# Antibody Fv designs against the exodeoxyribonuclease 7 small subunit

Target, exodeoxyribonuclease 7 small subunit from Chloroflexota: MSDINELSFEDAYAELEAIVLKLESGELSLEESVALFERGRRLSEHCQTLLDQAELRVSRLTDDGRLEPMN

Starting Fv, numbered sequentially along each chain: VH: EVQLQQSGAELVRPGALVKLSCKASGFTFSHHPMHWVKQRPEQGLEWIGWILASDGIIIYDPRFRGKASITADTSSNTAYLQLSSLTSEDAAVYYCATTGEYSKAWMAYWGQGTTLTVSA VL: DIQMTQSPSSLFASLGGKVTITCKASQDLRNFLAWFQHKPGKGPRLLIHYASKLQPGIPSRFSGSGSGRDYSFSISNLEPEDIATYYCLQAVGVDTFGGGTKLEIK

Predicted starting complex, target first:
Amino acid sequence: MSDINELSFEDAYAELEAIVLKLESGELSLEESVALFERGRRLSEHCQTLLDQAELRVSRLTDDGRLEPMN
Amino acid sequence: EVQLQQSGAELVRPGALVKLSCKASGFTFSHHPMHWVKQRPEQGLEWIGWILASDGIIIYDPRFRGKASITADTSSNTAYLQLSSLTSEDAAVYYCATTGEYSKAWMAYWGQGTTLTVSA
Amino acid sequence: DIQMTQSPSSLFASLGGKVTITCKASQDLRNFLAWFQHKPGKGPRLLIHYASKLQPGIPSRFSGSGSGRDYSFSISNLEPEDIATYYCLQAVGVDTFGGGTKLEIK
Repeated sequence: MSDINELSFEDAYAELEAIVLKLESGELSLEESVALFERGRRLSEHCQTLLDQAELRVSRLTDDGRLEPMN
Repeated sequence: EVQLQQSGAELVRPGALVKLSCKASGFTFSHHPMHWVKQRPEQGLEWIGWILASDGIIIYDPRFRGKASITADTSSNTAYLQLSSLTSEDAAVYYCATTGEYSKAWMAYWGQGTTLTVSA
Repeated sequence: DIQMTQSPSSLFASLGGKVTITCKASQDLRNFLAWFQHKPGKGPRLLIHYASKLQPGIPSRFSGSGSGRDYSFSISNLEPEDIATYYCLQAVGVDTFGGGTKLEIK
């Protein structure tokens, strides 16, 4: 059972960076490259999901009528 | 705690096939890469490959494709290294290593090693 | 293939001294480089991850630095327990260890 969904943004991003480097190295077979590419795609989606959730949370804070600094 | 328990020493003949094992505990086996490393005194450490069981991903150093076959059994939390067509060049200590659940570092945890002797 | 050149291949040093070991790569590693200690009869021990990040439990007298293709590993205030062979590892392509450096302490 793969659990990319439990990774923090930082851990998912780090693993994604490592996969990209391996794919760019030219040392992988076609089969290895396909397998790593698919995992990289899933990590990228997870990173995007976490970013979207963070953006939504910020929007909710600003919409609550609470006194929010512009930063 | 993360533990990697490797199978015992092996004495085999040239041309034979051997399968070494590495049983994991203390972390979610399928979610972390399991690496295999070859150690010969005069050649140092050589990385063989790793397996990520959850995704079915297996990566080899090109020098070991055809020589080594890495597999895993998630029901027993055991990774395997199979070596074929053995020669004296394959005599070495073989280690398994993993990151474990609580470490972000490559090969933070290591097994005790399995000595493989190839005799005529 | 990524070529790794680790130097020197052996070192002699004094207790309390400092040594520096280098690894040079044939291409940019983007800090995907680790340092290991290996003693006879034991599995390797990870010391430094991602070029400079010290692993938990490793004394601060061990350090790593560098970027791009050139990386250094240093041990200060040398102790007898530091007698070992040290290896760098690149994790950009398929992982590759450097040739190793045997450290002797007098």

All structures and changes in binding described here were predicted by computation, not measured.

## 1. VH D55->E

Predicted affinity after VH D55->E stayed about level with the parent, the starting Fv. In CDR-H2, D55 had packed against target R39 and formed salt bridges with R39 and R42. Glutamate kept both bridges and added a hydrogen bond to target S2, but lost the packing and lay near the like-charged D3. Keeping the negative charge probably mattered more than side-chain length. The parent was retained.

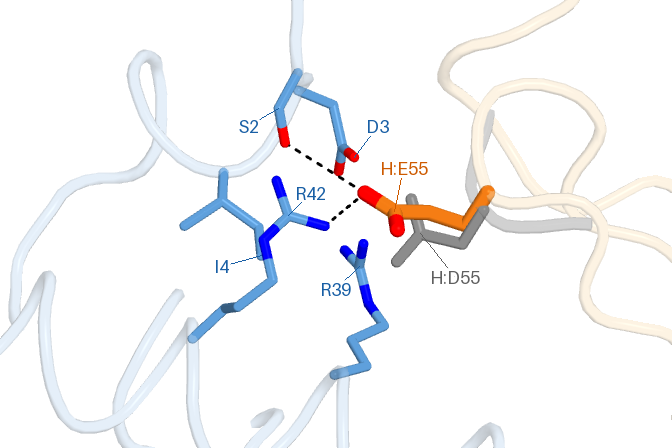
VH D55->E, with the old side chain in gray, the new one in orange, and target S2, D3, I4, R39 and R42 in blue. These views use one predicted model apiece and draw its polar contacts as dashes; the discussion ignores those that don't recur across predictions.

## 2. VL R30->T and VL D95->P

With VL R30->T and VL D95->P, the modelled interface was far less stable, and no reliable pose emerged. In the parent, R30 of CDR-L1 formed a salt bridge with target E17 and packed against L21, while D95 of CDR-L3 paired with target K22. Neither new residue could supply those charges, and proline may also have strained the loop. The two effects could not be separated, and both replacements were dropped.

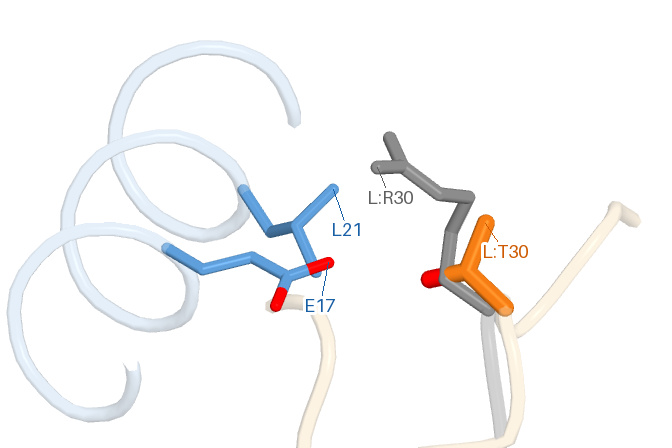
VL R30->T, overlaid on the parent's pose, with target E17 and L21.

## 3. VH S54->R and VH I58->F

Carrying VH S54->R and VH I58->F, the Fv was predicted to bind worse than the parent. Both sit in CDR-H2. S54 had only grazed target M1 and R39. Arginine hydrogen-bonded to the M1 backbone, packed against S2 and formed a salt bridge with D3, but came close to the positive R42. VH H31 lost its own bond to the M1 backbone. Position 58 only brushed target E32 with either side chain. Repulsion and the lost bond may have outweighed the gains, though neither replacement was isolated here. Neither was kept.

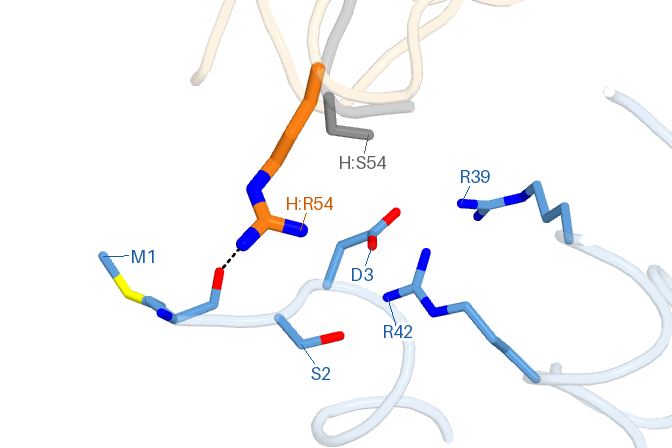
VH S54->R with target M1, S2, D3, R39 and R42.

## 4. VH I59->R

The computed verdict on VH I59->R was sharply reduced binding. I59, in CDR-H2, had packed against target L28, E32 and L36, whereas the arginine design could not be placed with confidence. Although E32 offered an opposite charge, a long, charged side chain probably fitted poorly against the two leucines. Isoleucine stayed.

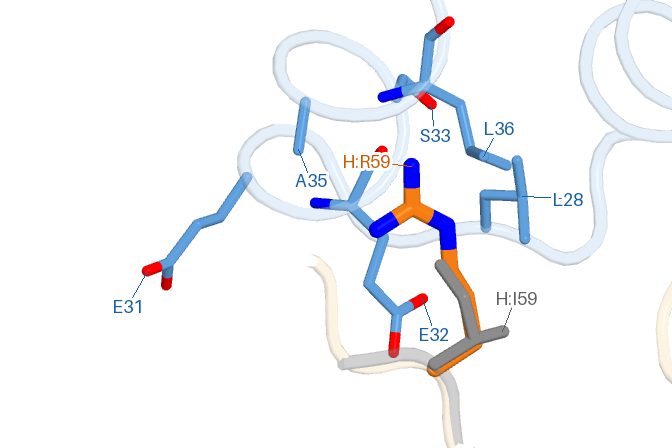
VH I59->R, superimposed on the parent's pose, with target L28, E31, E32, S33, A35 and L36.

## 5. VH S54->N and VH D55->Y

Predicted affinity fell far below the parent's with VH S54->N and VH D55->Y, and the complex had no dependable pose. S54 had made little contact, but tyrosine removed the charge through which D55 paired with target R39 and R42. That loss was the likelier cause, although asparagine may have contributed. The pair was discarded.

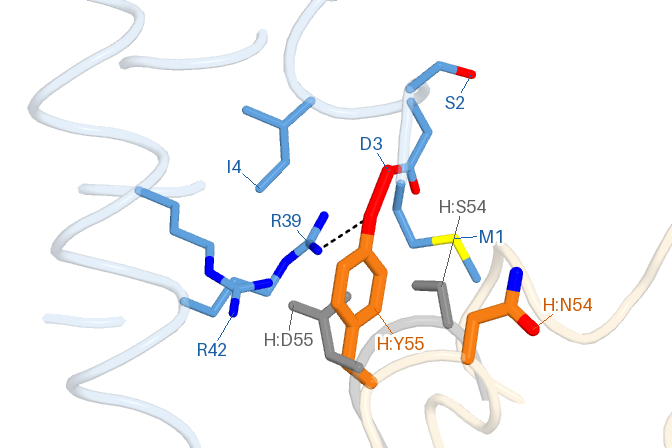
VH D55->Y and VH S54->N with target M1, S2, D3, I4, R39 and R42.

## 6. VH D55->K

After VH D55->K, the interface was predicted to be much less stable, again without a trustworthy pose. Lysine put a positive charge where aspartate had bridged target R39 and R42, presumably turning attraction into repulsion. Alongside the glutamate and tyrosine designs, this suggested that position 55 needed an acid. D55 remained.

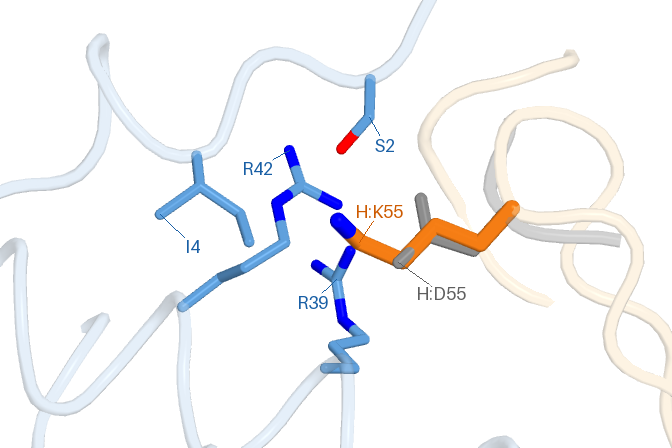
VH D55->K, laid onto the parent's pose, with target S2, I4, R39 and R42.

## 7. VL A91->V

With VL A91->V, the Fv was expected to bind much like the parent. This CDR-L3 position hydrogen-bonded to target K22 through its backbone, which valine did as well as alanine. The larger side chain gained no contact. Elsewhere, VH K104 came near the like-charged target R39, at no evident cost. The parent was unchanged.

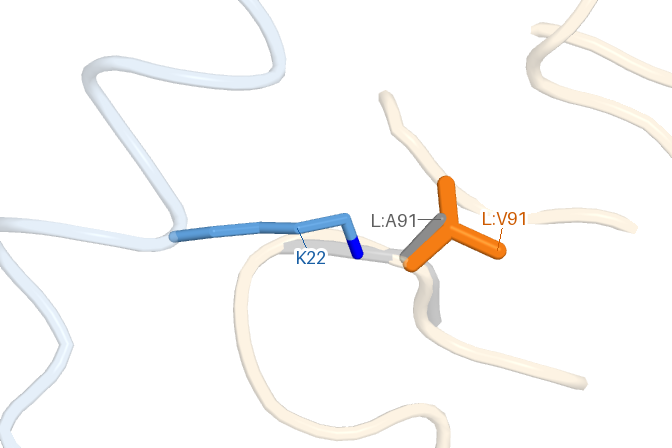
VL A91->V with target K22.

## 8. VH P33->Y

The prediction for VH P33->Y was improved binding. Proline at this CDR-H1 position had made no consistent contact. Tyrosine reached target E15, packing against it and forming a hydrogen bond. A ring tipped with a hydroxyl suits glutamate, which has both a short aliphatic stretch and a carboxylate. This gain apparently outweighed the loss of the salt bridge between VL R30 and target E17, and the approach of VH K104 to target R39. The design became the parent.

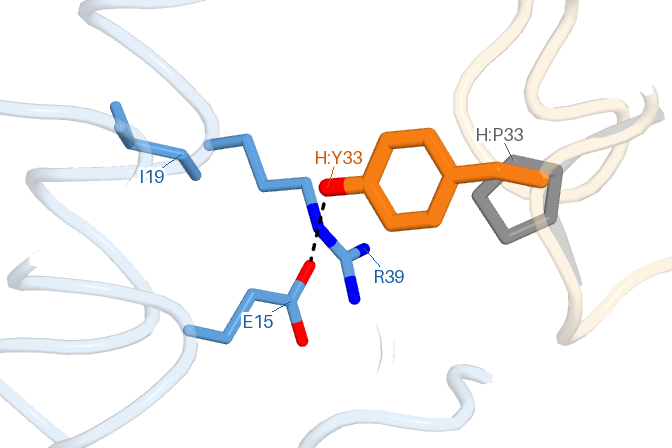
VH P33->Y with target E15, I19 and R39.

## 9. VH S54->R

On the Y33 parent, VH S54->R alone diminished predicted affinity. Serine had lightly touched target D3 and R39, while arginine packed against S2 and formed no salt bridge this time. The contacts did not explain the decline. Both R54 designs had now fared worse, perhaps because a bulky cation was unwelcome near the target's arginines. Serine was kept.

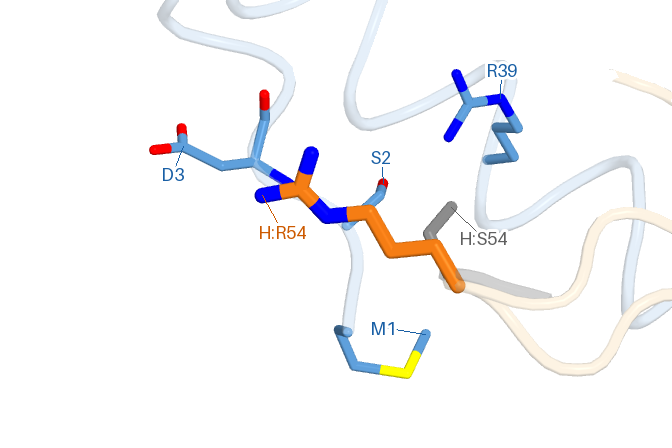
VH S54->R with target M1, S2, D3 and R39.

## 10. VH I59->L

The modelled interface after VH I59->L was about as stable as before. In this parent, I59 packed against target L28 and E32, and leucine did the same. The site seemed to accept a nonpolar side chain of this size with either branching. The replacement was not carried forward.

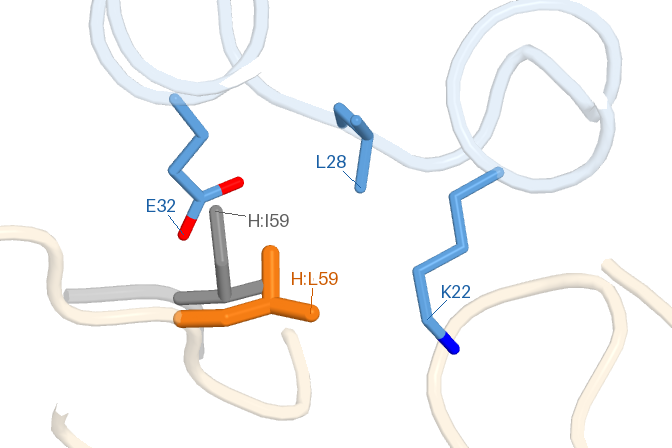
VH I59->L with target K22, L28 and E32.

## 11. VH I59->Q and VL A91->D

Carrying VH I59->Q and VL A91->D, the Fv was predicted to bind far worse than the parent. Glutamine still packed against target L28 and E32. Aspartate exchanged the backbone hydrogen bond to target K22 for a salt bridge, and VL D1 gained a backbone bond to target E27. However, VH R65 lost its bond to the E27 backbone, and VH K104 lost a salt bridge with target D3 while moving away from R39. Partly burying polar groups at two formerly nonpolar positions may have been costly, but the share of each was unknown. Both were dropped.

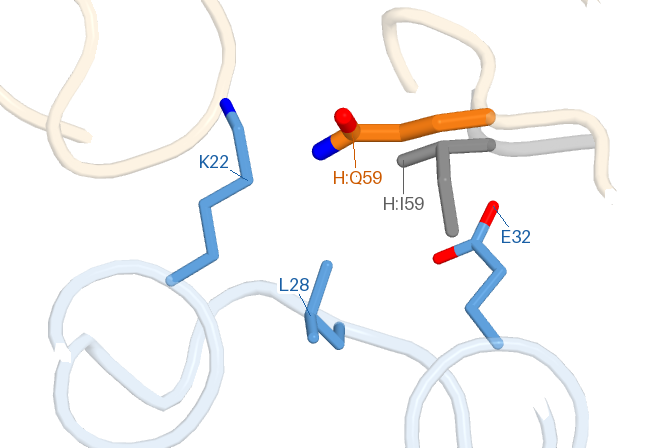
VH I59->Q with target K22, L28 and E32.

## 12. VH Y33->L and VH L52->F

For VH Y33->L with VH L52->F, the computed verdict was greatly reduced binding. L33 made no lasting contact, giving up tyrosine's hydrogen bond and packing with target E15. In CDR-H2, F52 packed against target R39 as leucine had, but VH D55 no longer did. Losing the E15 contacts probably hurt, and the larger ring may have crowded the R39 site as well. The parent stood.

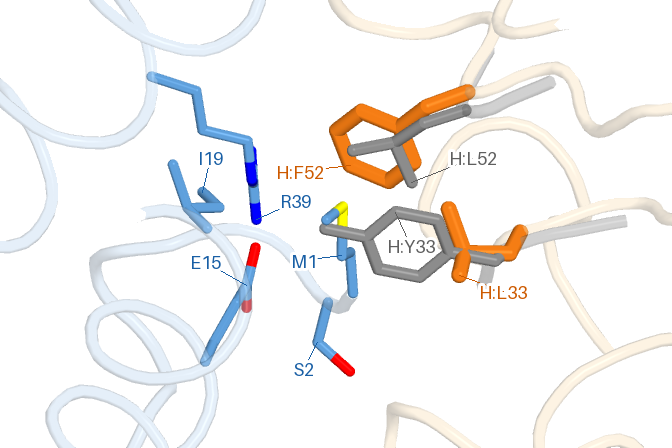
VH L52->F and VH Y33->L with target M1, S2, E15, I19 and R39.

## 13. VH I58->V and VL G93->S

Predicted affinity declined with VH I58->V and VL G93->S. Valine, like isoleucine, scarcely met target E32. In CDR-L3, G93 had hydrogen-bonded through its backbone to target K22. Serine bonded to target E27 instead, and VL D1 gained a backbone bond to E27 too. Glycine may have allowed a backbone shape that suited K22, although an effect of V58 could not be excluded. Neither replacement was retained.

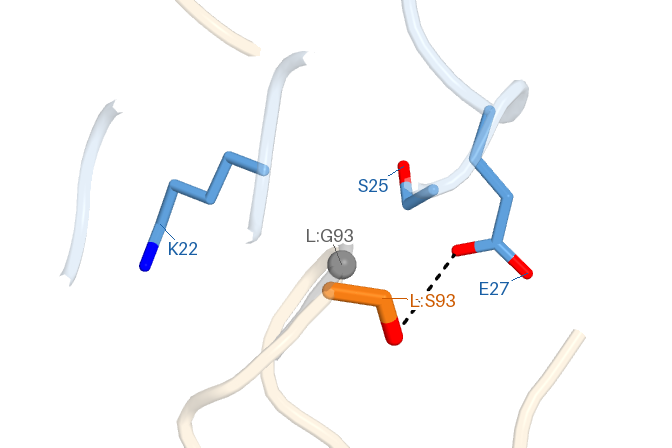
VL G93->S with target K22, S25 and E27.

## 14. VL R30->K and VL F32->N

Following VL R30->K and VL F32->N, the interface was computed to be roughly as stable as the parent's. R30 had packed against target L21, and F32 against E17, A18 and L21. Both new residues only skimmed L21. The contacts did not explain why so much packing could be lost without penalty, so this CDR-L1 patch may have contributed less than it appeared to. The parent was kept.

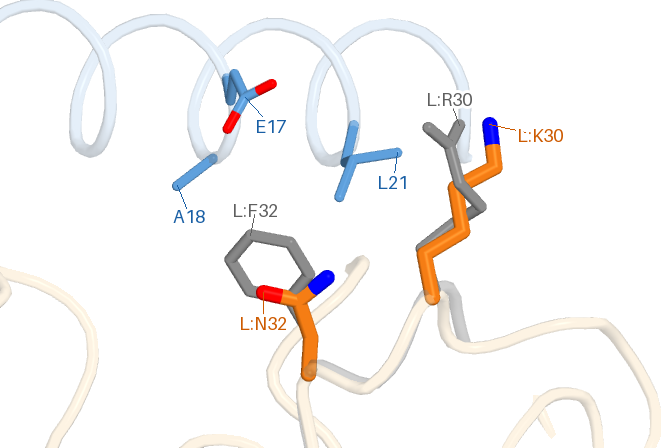
VL F32->N and VL R30->K with target E17, A18 and L21.

## 15. VH L52->S and VH Y102->S

Bearing VH L52->S and VH Y102->S, the Fv was expected to bind worse than the parent. L52 had packed against target R39, which serine hardly reached. Position 102, in CDR-H3, had only marginal contact with target D11 before and after. VH Y33 also stopped packing against target E15, and VH D55 against R39, though D55 moved clear of the like-charged D3. The smaller side chains plausibly left their neighbours less supported. Both were discarded.

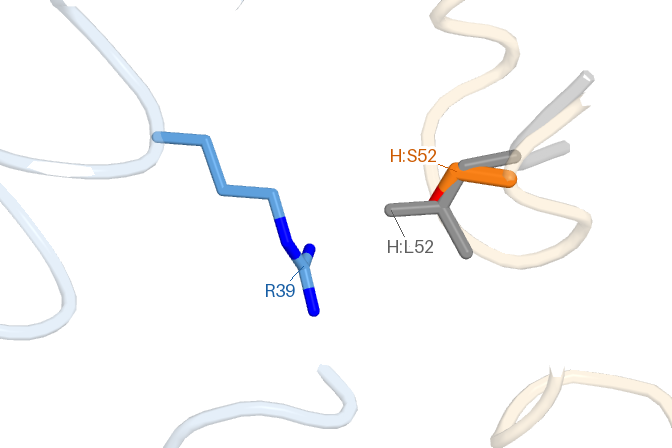
VH L52->S with target R39.

## 16. VH E101->K and VH A105->L

The predicted verdict on VH E101->K with VH A105->L was improved binding. Neither CDR-H3 position had held a steady target contact, and K101 still made none. L105 packed against target A14, a small nonpolar residue that a longer aliphatic side chain could reach. That contact was the visible gain, but the charge reversal might also have helped against this acidic target. Both were carried forward, with the credit undivided.

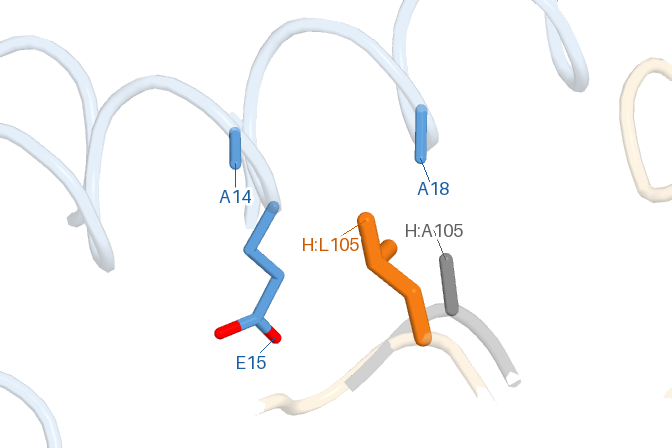
VH A105->L with target A14, E15 and A18.

## Final design

The best design combined VH P33->Y, E101->K and A105->L. It was predicted to bind better than the starting Fv, with a confidently modelled interface in which VH Y33 hydrogen-bonded to both target E15 and R39.

Final Fv: VH: EVQLQQSGAELVRPGALVKLSCKASGFTFSHHYMHWVKQRPEQGLEWIGWILASDGIIIYDPRFRGKASITADTSSNTAYLQLSSLTSEDAAVYYCATTGKYSKLWMAYWGQGTTLTVSA VL: DIQMTQSPSSLFASLGGKVTITCKASQDLRNFLAWFQHKPGKGPRLLIHYASKLQPGIPSRFSGSGSGRDYSFSISNLEPEDIATYYCLQAVGVDTFGGGTKLEIK

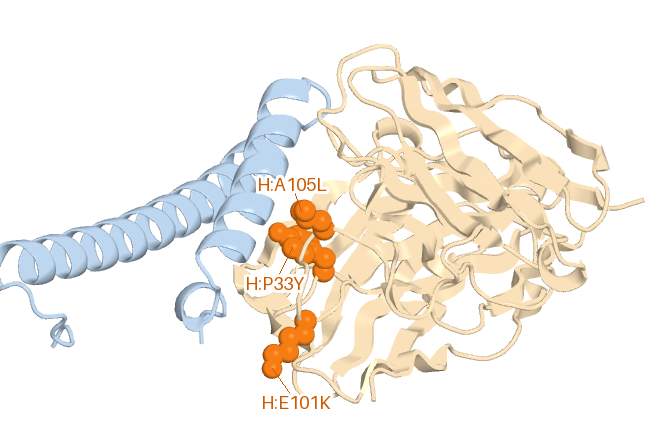
The whole final complex, with the target in pale blue, the Fv in pale orange and the side chains that differ from the start as orange spheres.

## What the target wanted from a binder

The predictions favored an acid at VH 55, aspartate or glutamate, facing target R39 and R42. They favored aliphatic packing nearby, with VH L52 against target R39 and isoleucine or leucine at VH 59 against target L28 and E32. VH W50 and I57, never varied, covered target L36. The gains came from tyrosine at VH 33, reaching target E15, and from VH L105, against target A14, paired with VH K101.

On VL, the favored arrangement held target K22 with the backbone of residues 91 to 93 and the acid D95. Alanine or valine served at VL 91, and the CDR-L1 packing on target L21 appeared more dispensable.

The clearest things to avoid were positive side chains at VH 54, 55 and 59. The predictions also disfavored paired replacements that removed the acid at VH 55 or VL 95, made VH 59 and VL 91 polar, or gave up VH Y33, VH L52 or VL G93. A new salt bridge or hydrogen bond did not ensure better predicted binding when existing contacts were lost with it.